# Shaping a minibinder for a Brevundimonas peptidase

The target is peptidase S1 from Brevundimonas, possibly a single domain of it.

Target sequence: MIKALFVASALQLTLAASVNAQEIGIEPIYGRVSLAAGGEHAVELKAGGLENIDVTELLPSCRGFVSRGPHFVVDYTAGEAPLVFLVHSKADTTLLVNFPNGSWACDDDSGLNGGDPGLVIFAAPSGQYDIWVGAKEEWATPDATLRITDSAVD

Starting minibinder, 85 residues: RRRRFRGRRERRAVVVGRADPEIMREALAVVLGDDDDVDLPPNALPDDPDMPTIVSIETDDGVRRVEISVERTPDGPMYTFRLLN

Computed backbone of the complex, before any changes:
Amino acid sequence: MIKALFVASALQLTLAASVNAQEIGIEPIYGRVSLAAGGEHAVELKAGGLENIDVTELLPSCRGFVSRGPHFVVDYTAGEAPLVFLVHSKADTTLLVNFPNGSWACDDDSGLNGGDPGLVIFAAPSGQYDIWVGAKEEWATPDATLRITDSAVD
Amino acid sequence: RRRRFRGRRERRAVVVGRADPEIMREALAVVLGDDDDVDLPPNALPDDPDMPTIVSIETDDGVRRVEISVERTPDGPMYTFRLLN
Repeated sequence: MIKALFVASALQLTLAASVNAQEIGIEPIYGRVSLAAGGEHAVELKAGGLENIDVTELLPSCRGFVSRGPHFVVDYTAGEAPLVFLVHSKADTTLLVNFPNGSWACDDDSGLNGGDPGLVIFAAPSGQYDIWVGAKEEWATPDATLRITDSAVD
Repeated sequence: RRRRFRGRRERRAVVVGRADPEIMREALAVVLGDDDDVDLPPNALPDDPDMPTIVSIETDDGVRRVEISVERTPDGPMYTFRLLN
């Protein structure tokens, strides 16, 4: 799949979308998993990233400071349940997800009520999901747990 | 049937990749965090990515305000539901 053509630029003189990890084939920092119906997975990671990339520069409606490459990748096979991403951290974090069709979703609901970010995706397509767990504070790399499920999350 | 633990208020975005009424009802129930079975009001879905719609939903916990935004994708519109209160 050619997610890297997301920018549609054949010349690399200027890459306004240089934060799109799919363009350069960067491997996920904390690995990948195949997830199917009824599956779940949790991964311990450091949110943010040393590159301290401000997500708003690519996606004005999203927030957080992230690494260049994704923190994690899910190769998803859809079932009937929604696909759920949840982040838990003592620090304020953000969640950014790139869908198999190239679309983006994010949640920056951290900090206001003490809640952690999360995304619940109904009718989620099968394919590759790239996940960034951002830090709300510049240059921060706090500990976080990312949970991914395609089952009843109770 | 309860699918989630409601001990603490959790904020989350709910994304809908297909404008199916039953899926929309399920998404609304999840974003509200209650067992309410409420259809979206008519004309609640936005058609301009720059102009989200805010809907008011009466629940047992009072009036809840849900922001609905749209993004155009190669597979059609994708909606995101967010609880404002």

The site centres on a target strand running from G118 to F122. The starting binder pairs its first strand with it, through backbone hydrogen bonds from A13 and V15, while its first helix covers target F122. All structures and binding effects here are model predictions, so experiments might show otherwise.

Each mutant is made from the best design so far, called the parent, and compared with it.

## 1. R1N/R4H/R12N

Does R1N/R4H/R12N give the target a stronger partner than the parent?

Result: No, an equivalent one is predicted, and the parent stays. Neither loop position, 1 or 4, holds the target steadily. On the first strand, the shorter N12 still meets target G118 and V120 but no longer reaches L86, with no evident net cost.

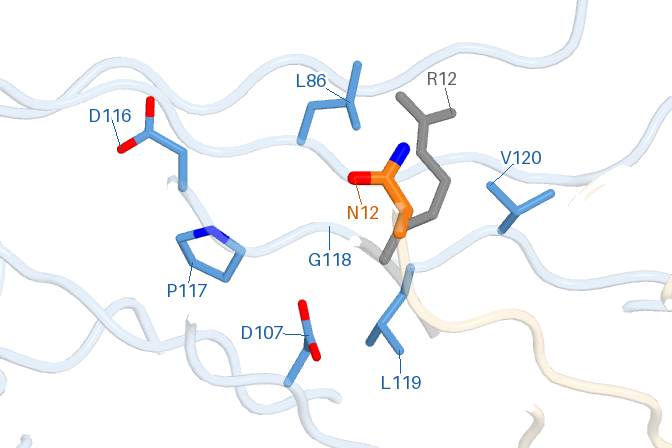
R12N near target L86, G118 and V120, with the old side chain gray, the new one orange and target residues blue. Only one of the repeated predictions is pictured each time, with dashes for its possible hydrogen bonds; the text follows the consensus of the predictions, so the two can differ.

## 2. I54V

Would I54V bind the target better or worse than the parent?

Result: Neither; predicted binding is about the same, so I54 stays. This second-strand position has no lasting target contact with either side chain, which may explain why losing a carbon matters little.

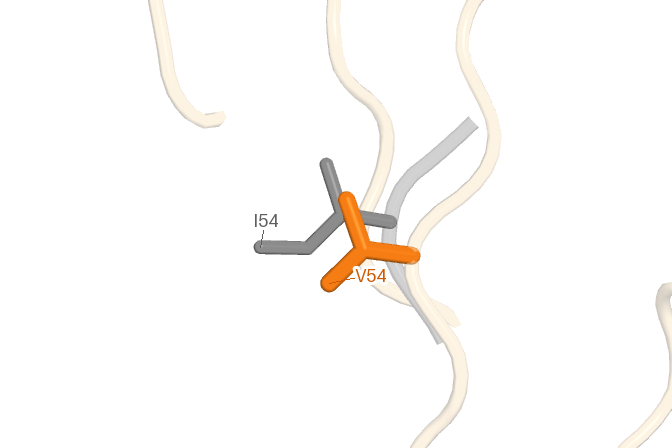
I54V, with no target residue close enough to draw.

## 3. R18Y

Does R18Y enhance binding to the target?

Result: No, it reduces predicted binding and is dropped. The binder's loop arginine rests against target A123, whereas tyrosine only grazes it. The rigid ring may fit this loop poorly.

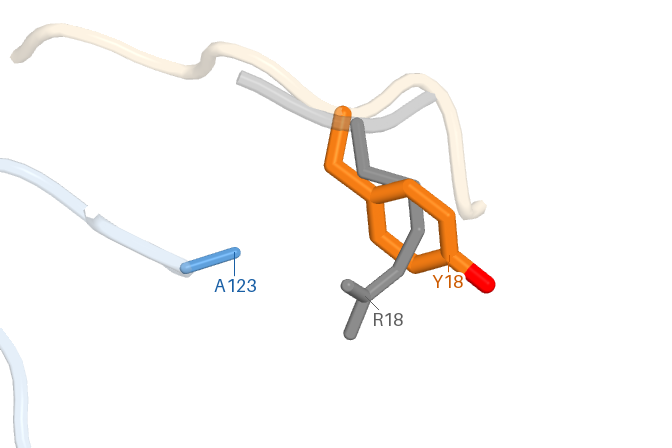
R18Y beside target A123.

## 4. R18P/V31A/E71Q

Does the target gain a stronger partner in R18P/V31A/E71Q?

Result: Yes, a stronger one is predicted, and it becomes the parent. On the third strand, E71 hardly meets target W104, but Q71 hydrogen-bonds to its backbone, plausibly because an amide can donate a bond where a carboxylate cannot. Helix position 31 remains out of contact.

P18 gives up target A123, so losing that contact seems insufficient to explain R18Y. Binder V16 now touches target F122, while binder G17 loses its backbone bond there. No single replacement can take the credit.

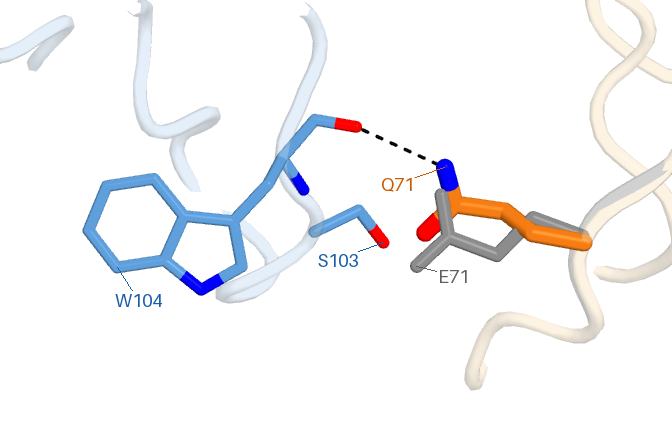
E71Q beside target S103 and W104.

## 5. V14A/V15P

Would V14A/V15P bind better or worse than the parent?

Result: Far worse, by prediction, and it is dropped. Binder V14 lies against target F122, while V15 contacts target F99 and I121 and pairs with the backbone of V120 and F122. The mutant sits differently and loses all these contacts. Proline lacks a backbone NH and probably disrupts strand pairing, though alanine may contribute too.

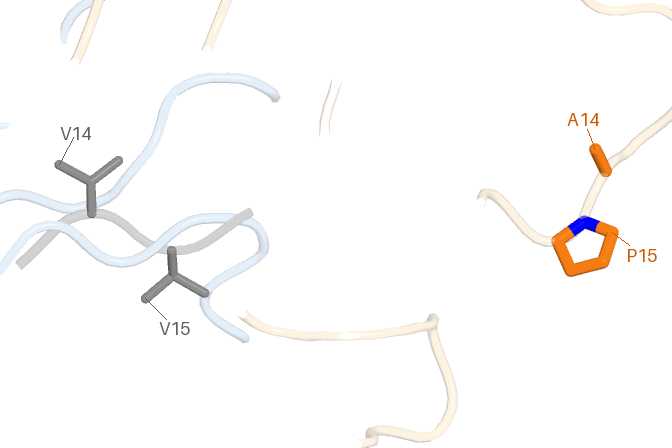
V14A/V15P, with the old binder laid onto the new pose and no target residue close enough to draw.

## 6. V15M/G17Y/Q71M

Does V15M/G17Y/Q71M enhance binding?

Result: No, predicted binding falls sharply, and the parent stays. The replacements alter the strand-pairing V15, a loop glycine skimming target F122, and the glutamine bonded to target W104. The mutant cannot be placed reliably, so crowding by the larger side chains is only a guess.

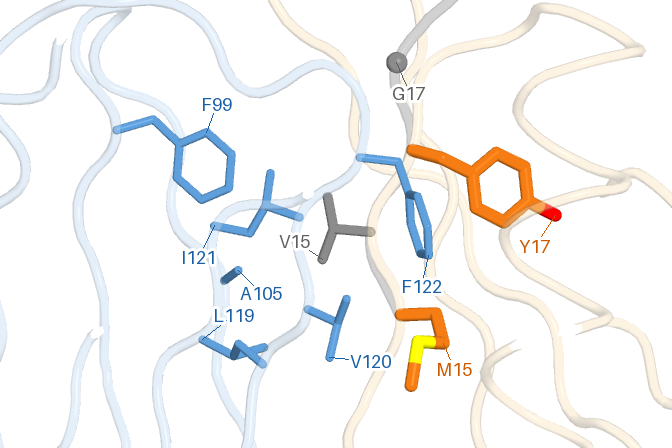
V15M/G17Y near target F99, V120, I121 and F122.

## 7. A13G/G17L

Is A13G/G17L a stronger partner for the target?

Result: No, a much weaker one is predicted, and it is discarded. G13 keeps the backbone bonds to target G118 and V120 but loses alanine's contact with target D107, whose salt bridge to binder R82 also disappears. L17 gains contacts with target F99 and P125. Glycine may loosen the strand, or leucine may strain the loop.

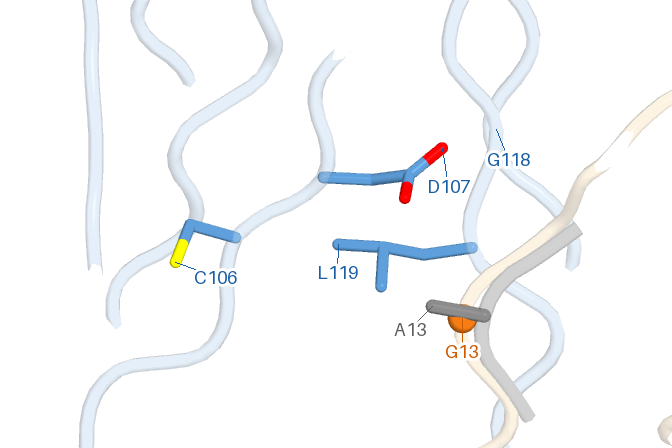
A13G near target C106, D107, G118 and L119.

## 8. E10P/M51A

Would E10P/M51A bind better or worse than the parent?

Result: Better, by prediction, and both replacements carry forward. Neither loop position contacts the target steadily, before or after, so direct contacts do not explain the gain. The binder shifts, however, and V14 takes over V15's role, touching target F99 and I121 and pairing with V120 and F122. Proline might favor this alignment by stiffening the approach to the strand, but its effect is not isolated.

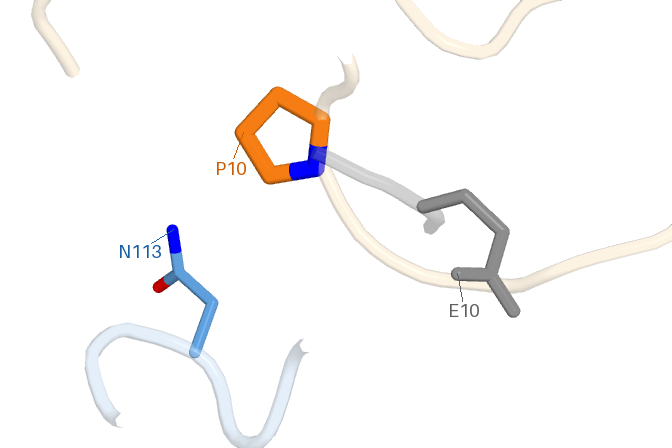
E10P near target N113.

## 9. V14K/A27Y/R82K

Does V14K/A27Y/R82K strengthen binding?

Result: No, it greatly reduces predicted binding and is dropped. No dependable bound arrangement emerges. In the parent, V14 occupies the hydrophobic patch at target F99 and I121, helix residue A27 meets target F122, and fourth-strand R82 is disengaged. A buried charge at 14 or excess bulk at 27 could be responsible.

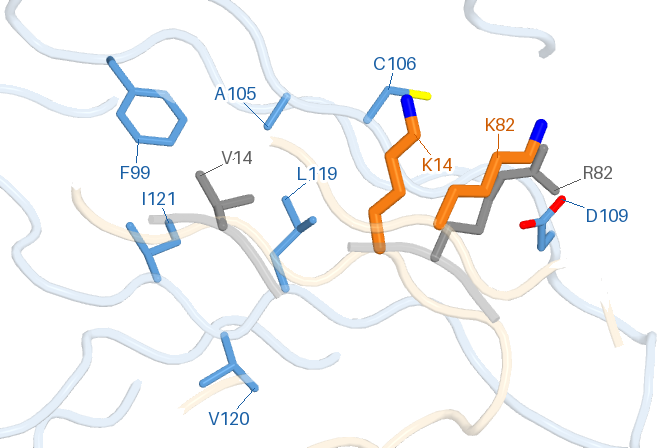
V14K/R82K laid onto the parent's pose, near target F99, C106, D109 and I121.

## 10. A19P

Does A19P give the target a stronger partner?

Result: Yes, a stronger one is predicted, and it becomes the parent. Neither alanine nor proline holds the target from this loop. The binder shifts again, and its R9 gains contact with target G115. The benefit is presumably indirect, perhaps from restraining the loop between strand and helix.

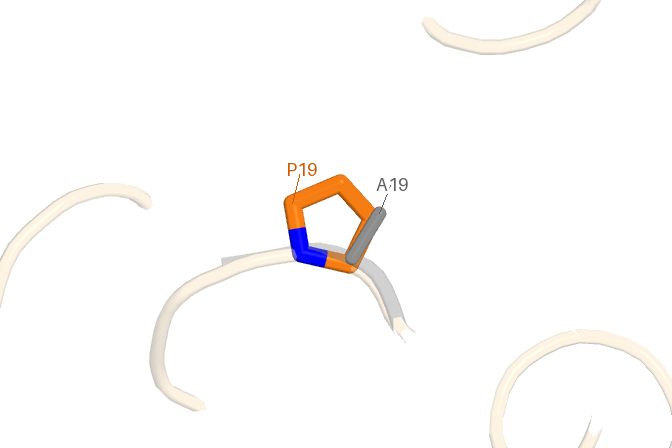
A19P, with no target residue close enough to draw.

## 11. R11I

Would R11I bind better or worse than the parent?

Result: Neither; modelled binding is similar, and R11 stays. This loop arginine leans on target L86 and V120, whereas isoleucine meets G118, L119 and V120. Binder R9 adds a hydrogen bond to the backbone of target D116. Nonpolar contact, which both side chains offer, may matter more here than charge.

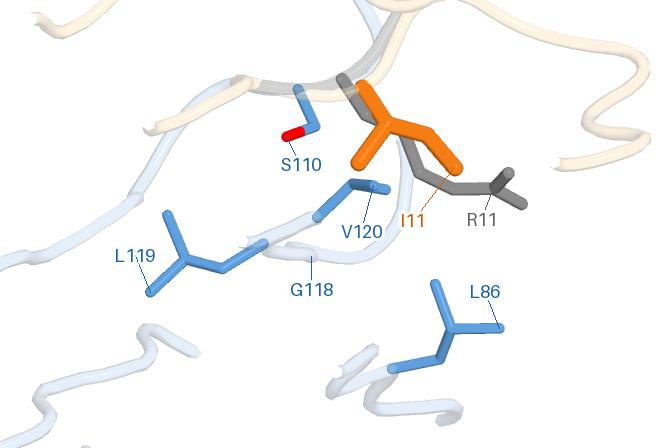
R11I near target L86, G118, L119 and V120.

## 12. R9F

Does R9F enhance binding?

Result: No, predicted binding is essentially unaltered, so R9 stays. Phenylalanine keeps the loop's contact with target G115 but cannot reproduce arginine's hydrogen bond to the backbone of target G114. That bond appears dispensable.

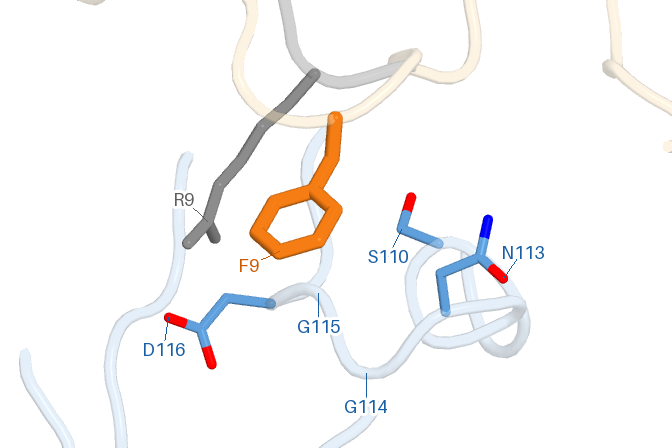
R9F beside target G114, G115 and D116.

## 13. A13H/V15A

Does A13H/V15A make a stronger partner than the parent?

Result: No, a far weaker one is predicted, and it is dropped. In the parent, A13 only brushes target V120 and F122, while V15 rests on F122. The mutant docks differently, with neither position engaged. Alanine favors strands less than valine does, and histidine may be too bulky, so either could unsettle the pairing.

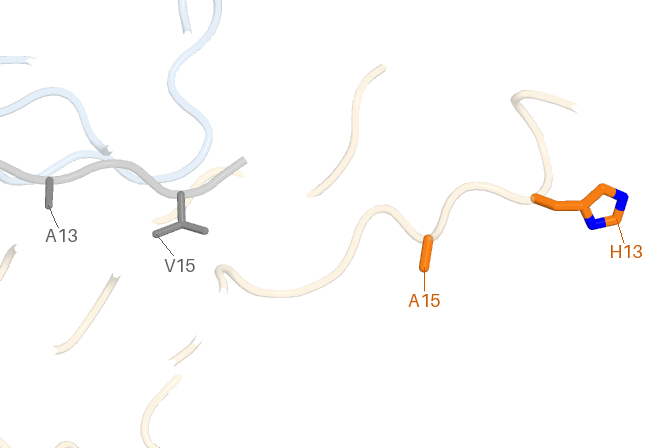
A13H/V15A, with the old binder laid onto the new pose and no target residue close enough to draw.

## 14. E26M

Would E26M bind better or worse than the parent?

Result: About the same, by prediction, and E26 stays. Both side chains reach from the helix to target F122, while binder R9 loses contact with target G115. Glutamate's methylene groups may already supply the surface that the ring needs.

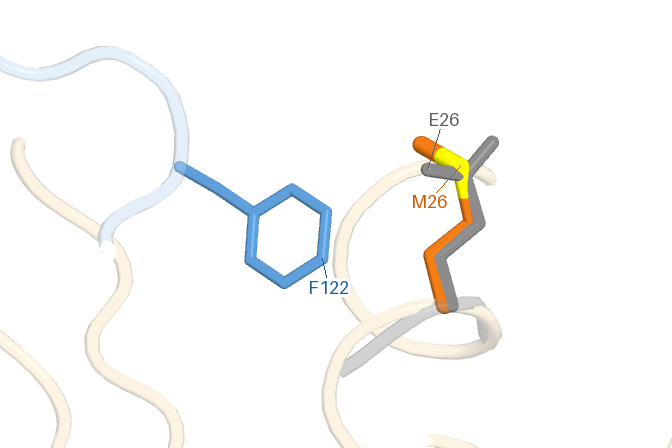
E26M beside target F122.

## 15. E26Y

Does an aromatic replacement, E26Y, enhance binding?

Result: No, computed binding is about level, and the parent stays. Tyrosine also lies against target F122, and binder R9 again leaves target G115. This helix position seems to accept quite different chemistries.

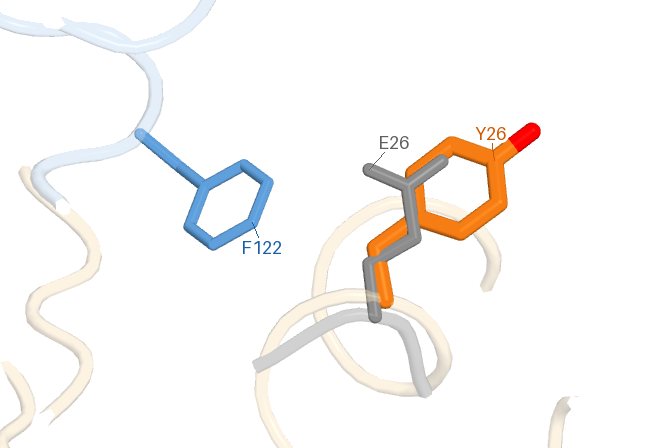
E26Y beside target F122.

## 16. R12H/A27R

Does R12H/A27R offer the target a stronger partner?

Result: No, a much weaker one is predicted, and it is discarded. In this parent, unlike the starting design, R12 forms salt bridges with target D107 and D109 and hydrogen-bonds to the backbone of C106. Histidine, shorter and mostly neutral, loses these interactions, though it hydrogen-bonds to D107 and keeps the pairing with target V120.

R27 still meets target F122, but the binder shifts: its I23 leaves F122, R9 and R11 lose contacts, and P10 settles against target L86, G118 and L119. Lost charge pairing and a crowded helix are both plausible causes.

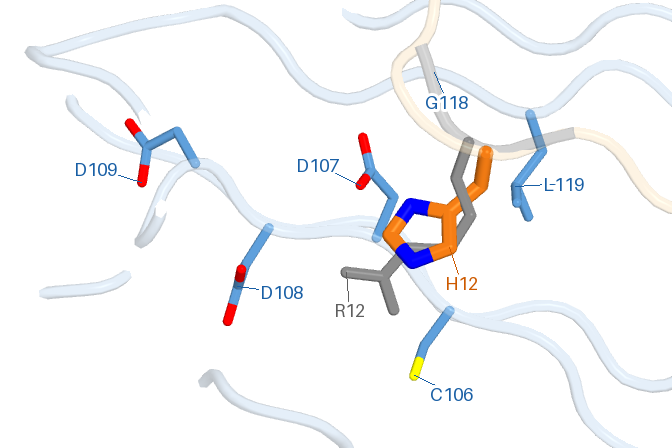
R12H near target C106, D107, D109 and L119.

## 17. F5Y/E26Y

Would F5Y/E26Y bind better or worse than the parent?

Result: Neither; expected binding is about the same, and the parent stays. Binder loop residue F5 touches target V84 and V120, whereas Y5 touches target P82 and V120. Y26 maintains contact with target F122. Comparable contacts seem to be exchanged.

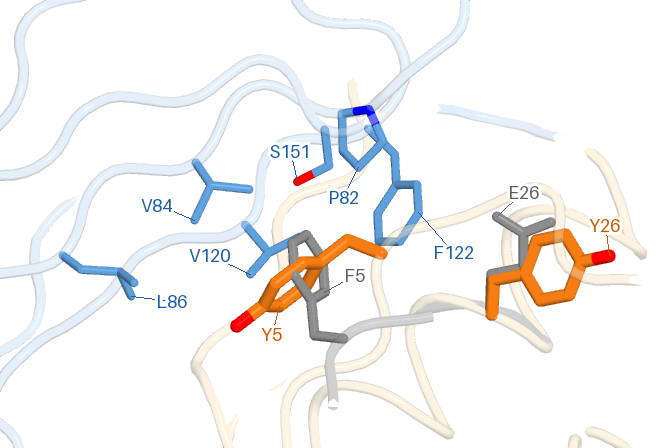
F5Y/E26Y near target P82, V84, V120 and F122, with the old binder laid onto the new pose.

## What does this target want from a binder?

The best design carries E10P/R18P/A19P/V31A/M51A/E71Q and is predicted to bind far better than the start, with a confidently modelled interface.

Final sequence: RRRRFRGRRPRRAVVVGPPDPEIMREALAVALGDDDDVDLPPNALPDDPDAPTIVSIETDDGVRRVEISVQRTPDGPMYTFRLLN

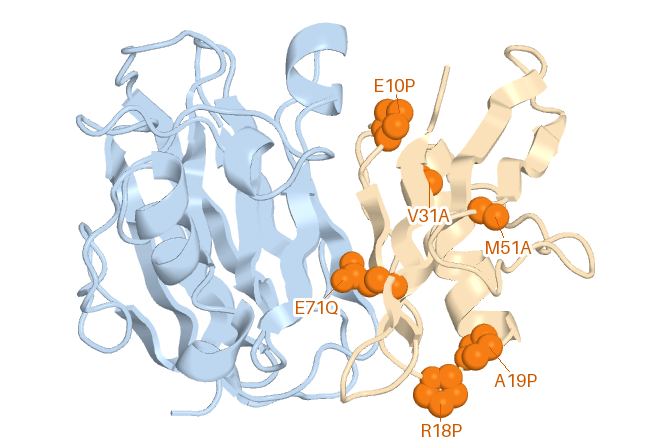
The final complex, with the target pale blue, the binder pale orange and side chains that differ from the start as orange spheres.

The predictions favor a binder strand that pairs with target V120 and F122 through positions 12, 14 and 16. Arginine suits 12, facing target D107 and D109, and valines suit 14 to 16, covering target F99, I121, F122 and P125. Binder I23, E26, A27 and V30 surround target F122 with largely nonpolar surface, and position 26 also accepts methionine or tyrosine.

Around this core, the favored design has polar Q71 bonding to target W104, T73 and D75 bonding to target N101, and hydrophobic M78 against target F99. Each predicted gain includes a proline in a loop flanking the first strand, although only A19P is tested alone.

The predictions disfavor mutants that put proline or glycine within that strand, replace V14 or V15, or enlarge A13, G17 or A27, as well as the one that removes R12 once it forms salt bridges. Because those replacements come in combinations, each is a warning rather than an isolated cause.